Q: How does a small helical binder grip a site that mixes exposed hydrocarbon with positively charged arginines? The target is a bacterial HTH IS408-type domain-containing protein.

Target sequence: MATERLSMRQTRQILRQKWSLGRTHREVAQSLGISCGAVGTTVLRARAAGLDWAQVDTLSDEVLQARVYGPPTPPTHHRAVPDCAYHAS

Starting binder: SLQDQLDDLMEFAWDEALAGHAEIVRRVAENGSISERQIDAILREVIRRVREEARGLKPEILDGVLRGLGEVRPLYLIAAATERARLAQ

The predicted pose of the binder on its target:
Amino acid sequence: MATERLSMRQTRQILRQKWSLGRTHREVAQSLGISCGAVGTTVLRARAAGLDWAQVDTLSDEVLQARVYGPPTPPTHHRAVPDCAYHAS
Amino acid sequence: SLQDQLDDLMEFAWDEALAGHAEIVRRVAENGSISERQIDAILREVIRRVREEARGLKPEILDGVLRGLGEVRPLYLIAAATERARLAQ
């Protein structure tokens, strides 16, 4: 389901536990009471934005949100008829 | 438990997705770019390894994990663009 955006507090907690503490996706998910998928997506979003822990620890919430969730490039929803991948539910 | 099997496969899948990201970054760093076809090949290998890891599990577990990876392709495209931009500095 594509409706879960995590707060920047949750995002920082995920990235701290994953990158600073070396925890598995499952351990982070259990610690924070969120799905393993939310953890995995968050970590990959941050990596795709080129972030490491030192940057995350120092970035403002506004900048972090823009980097993790903010790329304006639409996914190919218009072209990739959203029949199998997604969604709505 | 069934929840443990789901969490284990999801953990494996996100680790494989992160390895695919690292491969994309490495190829852009070495070659200056990566094509969408090469990104798709990396993603197919991630999915193939997840399917292999899922042998013996209920099909619903694999289906759920693969659906949870729906955002990986767009994030790989972002990762490639991000690394190209870093090299252009």

A: It must cover the nonpolar surface while accommodating the charges nearby. This 89-residue minibinder sets its first helix along the target's H25, R26 and C36, reaching to L44, and its third against L44 to A49. All structures and binding changes here are computed, not measured.

Q: Each step mutates the template, meaning the best binder so far. Take D to E at position 8, where the binder's D8 forms a salt bridge with the target's R26. What does this do to predicted affinity?

A: It lowers it, so the template stays. E8 makes no lasting contact with the target. The charge is unchanged, but the extra methylene probably misplaces the carboxylate.

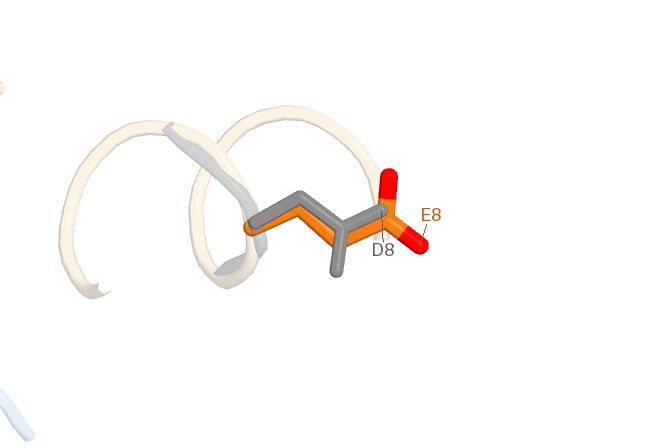
D to E at position 8, old binder overlaid on the new pose, with the old side chain gray, the new one orange and no target residue (blue in close-ups) near enough to draw. These views use one predicted model apiece and draw its polar contacts as dashes; the text counts only contacts that most of the models share.

Q: Consider L to I at position 18 with R to L at position 67. L18 rests on the target's V43 and L44, while R67 has no regular contact. Should I expect binding to stay intact or change?

A: Expect a large change for the worse, with no reliable binding pose. Isoleucine branches nearer the backbone and may fit poorly, but either mutation could be responsible.

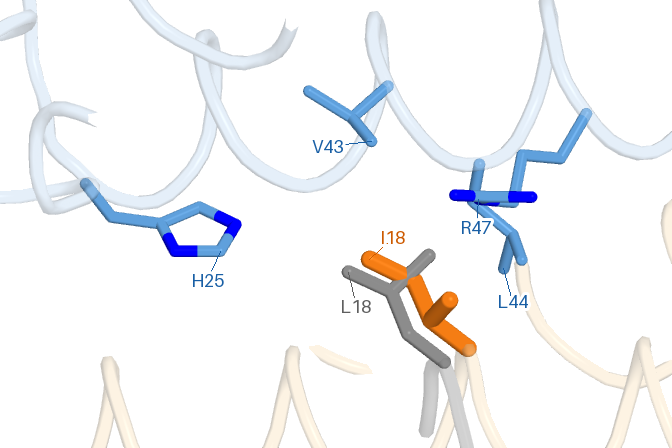
L to I at position 18, with the target's H25, V43, L44 and R47.

Q: Next come E to K at position 71 and A to L at position 79. E71 grazes the target's R45, and A79 sits against its A48. Does this variant lose affinity?

A: Yes, heavily in the prediction, and its placement becomes uncertain. Lysine might repel R45, or leucine might crowd A48; this step cannot separate the two.

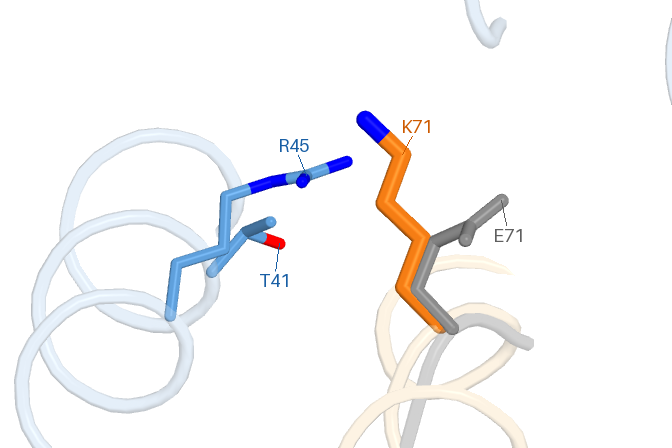
E to K at position 71, overlaid on the template's pose, with the target's T41 and R45.

Q: Take W to F at position 14 with R to Y at position 67. W14 covers the target's H25, G40, T41 and L44, and R67 has no stable partner there. Is this predicted to be the better binder?

A: Yes, and it becomes the template. F14 keeps H25, G40 and T41 but leaves L44, while Y67 just brushes the target's A2. The binder's D4 gains a backbone hydrogen bond with R26, D7 moves its packing from R26 to C36, M10 reaches G37, and Y76 leaves L44. A smaller ring may let the first helix settle better, though neither mutation can be credited alone.

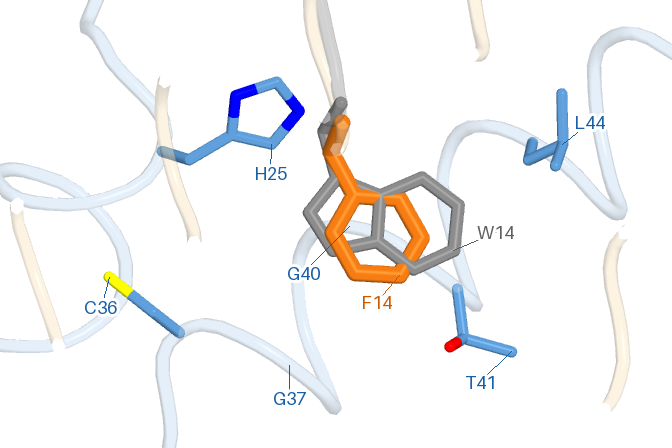
W to F at position 14, with the target's H25, C36, G37, G40, T41 and L44.

Q: The binder's L66, in the third helix, has no steady contact with the target. How is predicted binding affected by L to V at position 66?

A: Very negatively, with no dependable pose. Interface contacts don't explain this. Valine is shorter and less suited to helices, so it may disturb the binder's own packing.

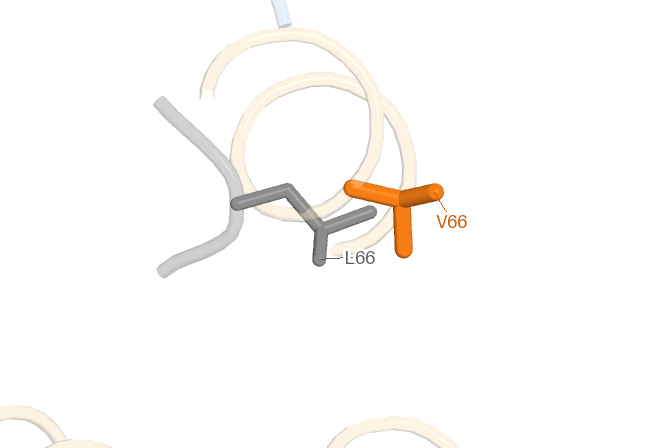
L to V at position 66, overlaid on the template's pose, with no target residue near enough to draw.

Q: In this template, E71 touches the target's T3 and T41 and forms a salt bridge with R45. Would you classify E to Q at position 71 as affinity-enhancing, affinity-reducing or neutral?

A: Affinity-enhancing, by prediction, so Q71 joins F14 and Y67 in the template. It keeps T3 and T41 without the salt bridge, and the binder's D7 shifts from C36 back to R26. A neutral amide may be cheaper to shield from water than a carboxylate, outweighing the lost ion pair.

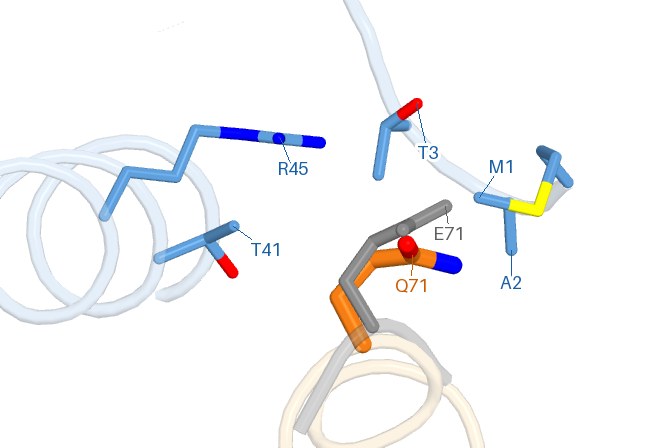
E to Q at position 71, with the target's M1, A2, T3, T41 and R45.

Q: The binder's V72 leans on the target's L44. What does V to F at position 72 do to modelled affinity?

A: It lowers it sharply, and no convincing complex emerges. The ring is probably too bulky for the space beside L44.

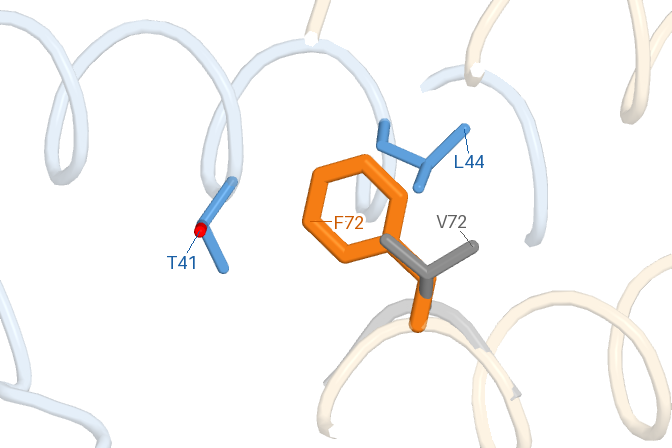
V to F at position 72, overlaid on the template's pose, with the target's T41 and L44.

Q: Should I expect L to E at position 18 to leave binding intact? That leucine lies against the target's V43 and L44.

A: Yes, predicted binding is about the same, and the template keeps L18. E18 hydrogen-bonds to the target's H25 and pairs with its R47, while the binder's D7 loses its salt bridge to R26 and Q71 leaves T41. The new polar contacts seem to offset the losses.

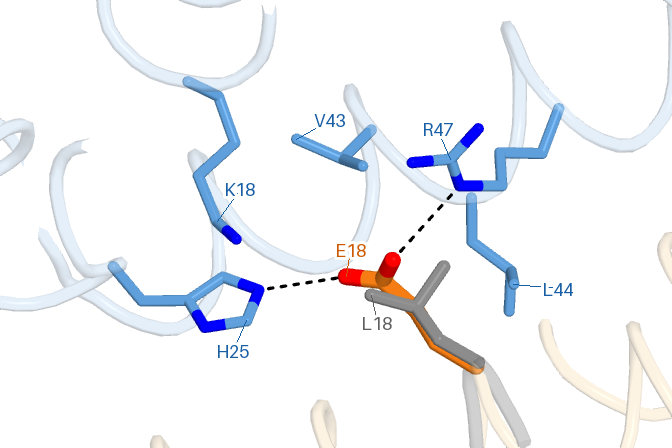
L to E at position 18, with the target's K18, H25, V43, L44 and R47.

Q: Does V to M at position 72, replacing the valine that meets the target's L44, cost affinity?

A: Yes, the predicted loss is large. M72 hardly reaches L44. The binder's F14 and A17 move onto L44 and L18 onto R47, but H21 leaves L44, and both F14 and Q71 leave T41. As with phenylalanine, a larger side chain appears to upset a close fit.

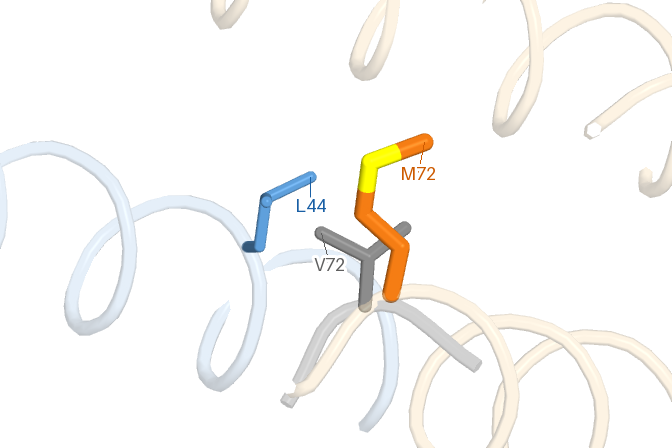
V to M at position 72, with the target's L44.

Q: Take D to K at position 4 with E to Q at position 11. D4 forms a salt bridge with the target's R26. E11 packs against T24 and H25, hydrogen-bonding to the H25 side chain and the backbone of H25 and R26. Is this predicted to bind better?

A: No, far worse, and the pose shifts. K4 has no steady partner, and Q11 bonds to the target's K18 instead. The binder's F14 gains L44 and L18 gains R47, but D7 stops packing against R26, L18 leaves V43 and H21 leaves L44. Repulsion from R26 and weakened hydrogen bonding could both contribute.

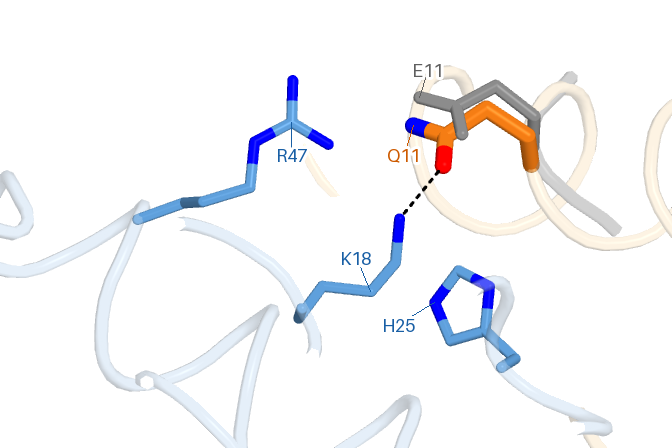
E to Q at position 11, old binder overlaid on the new pose, with the target's K18, H25 and R47.

Q: The binder's F14 lies over the target's H25, G37, G40 and T41. How does F to I at position 14 affect computed binding?

A: Very negatively, leaving no trustworthy pose. Glycines expose the target's backbone, which a flat ring, whether tryptophan or phenylalanine, probably covers better than a branched chain.

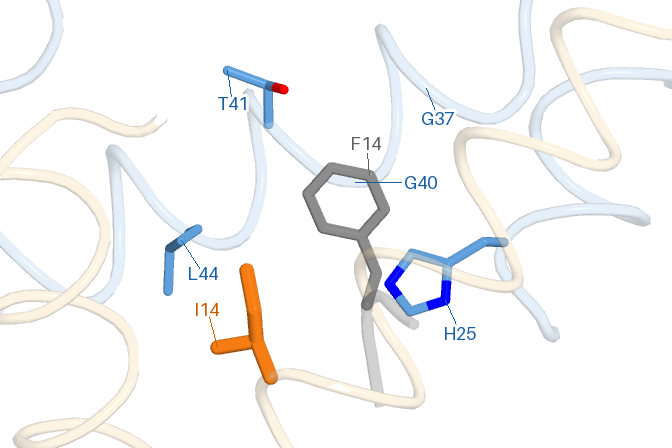
F to I at position 14, overlaid on the template's pose, with the target's H25, G37, G40, T41 and L44.

Q: Classify L to V at position 18 combined with L to M at position 75. L18 contacts the target's V43 and L44, and L75 contacts L44, R45 and A48.

A: Strongly affinity-reducing, as predicted. M75 keeps the same partners, but V18 trades its pair for R47. The binder's F14 loses G37 and H21 loses L44, while D7 slides from R26 to C36 and I78 meets the target's P72. Valine, like isoleucine, may be the wrong shape here, but neither appears without a second mutation.

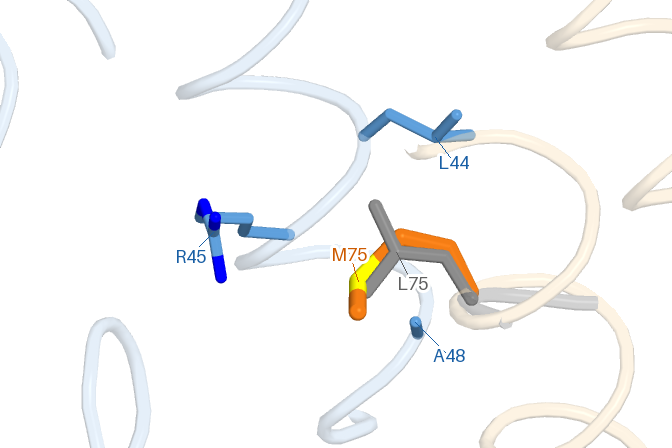
L to M at position 75, old binder overlaid on the new pose, with the target's L44, R45 and A48.

Q: E11 hydrogen-bonds to the target's H25 and R26, and L75 spans its L44, R45 and A48. What does E to Q at position 11 with L to N at position 75 do to predicted affinity?

A: It drops steeply, with no well-defined pose. Glutamine may accept those hydrogen bonds less well, and asparagine puts a short polar group on a largely nonpolar patch. Either could suffice.

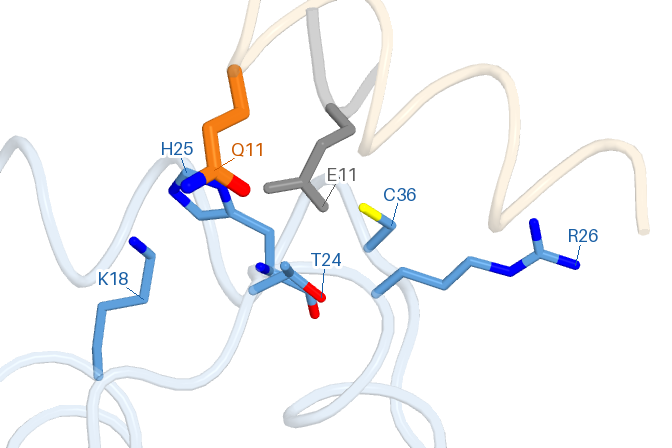
E to Q at position 11, overlaid on the template's pose, with the target's K18, T24, H25, R26 and C36.

Q: Consider D to W at position 7 with E to W at position 11. D7 packs and pairs with the target's R26, beside E11's bonds to H25 and R26. Should I expect binding to hold or change?

A: Expect it to become much worse, without a credible pose. Two bulky rings replace two carboxylates, plausibly crowding the site as well as removing its polar partners.

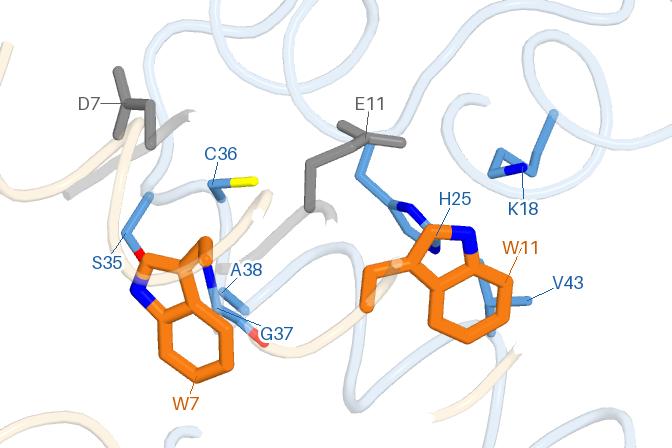
D to W at position 7 and E to W at position 11, overlaid on the template's pose, with target residues including H25, C36 and G37.

Q: Does D to F at position 4 with E to L at position 11 lose affinity? These replace a salt bridge to the target's R26 and the hydrogen bonds around its H25.

A: Yes, the model predicts a severe loss and cannot place the binder reliably. Neither new side chain can supply those interactions, though their shares of the loss are unknown.

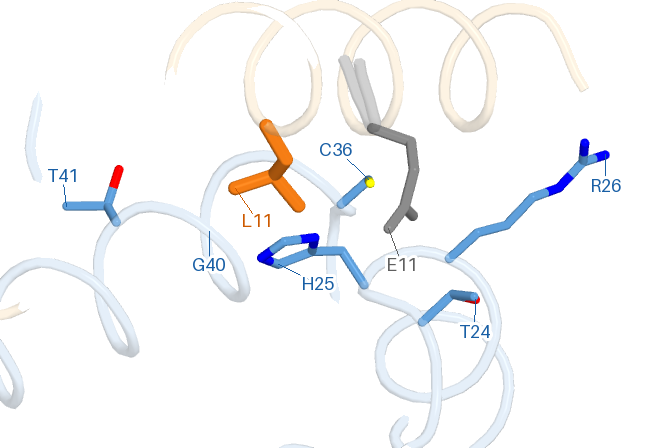
E to L at position 11, overlaid on the template's pose, with the target's T24, H25, R26, C36, G40 and T41.

Q: Is D to L at position 7, replacing the aspartate that packs and pairs with the target's R26, predicted to give the better binder?

A: No, a far worse one, with no settled pose. Leucine has a similar branching pattern but no charge, which suggests that the carboxylate matters here.

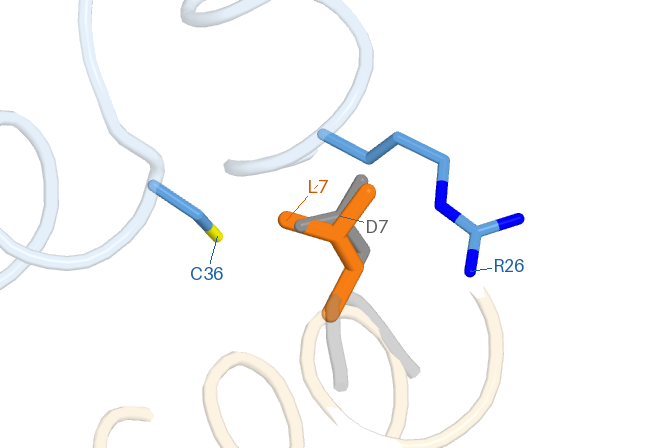
D to L at position 7, with the target's R26 and C36.

Q: Which design comes out best overall?

A: The template carrying W to F at position 14, R to Y at position 67 and E to Q at position 71. It is predicted to bind far better than the start, with a confidently modelled interface.

Final binder: SLQDQLDDLMEFAFDEALAGHAEIVRRVAENGSISERQIDAILREVIRRVREEARGLKPEILDGVLYGLGQVRPLYLIAAATERARLAQ

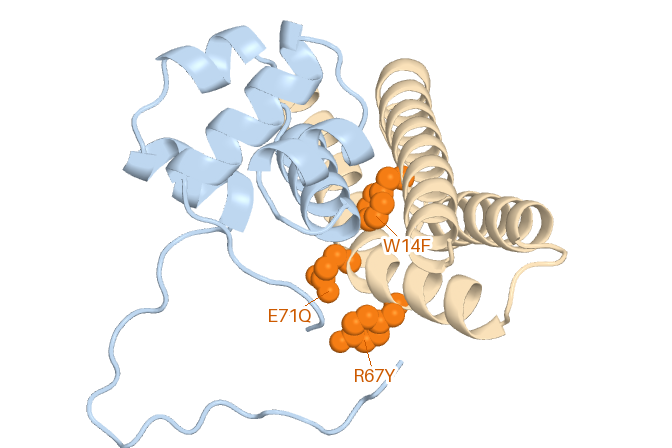
The final complex, with the target pale blue, the binder pale orange and the side chains that differ from the start as orange spheres.

Q: What does this target want from a binder?

A: The predictions favor acids around the target's H25 and R26: aspartates at binder positions 4, 7 and 8, and glutamate at 11. Single mutations support D7 and D8, whereas D4 and E11 change only in pairs. They also favor an aromatic ring at 14 over the target's glycines, and neutral glutamine at 71.

Around the target's L44 and A48, they favor compact V72, with L75 and A79 worth keeping on less direct evidence. Position 18 takes leucine or glutamate. The binder's M10, H21, I78 and T82 complete the interface but are untested. The predictions argue against removing the acids, enlarging position 72, putting isoleucine at 14, or shortening L66 to valine, even though it has no steady contact with the target.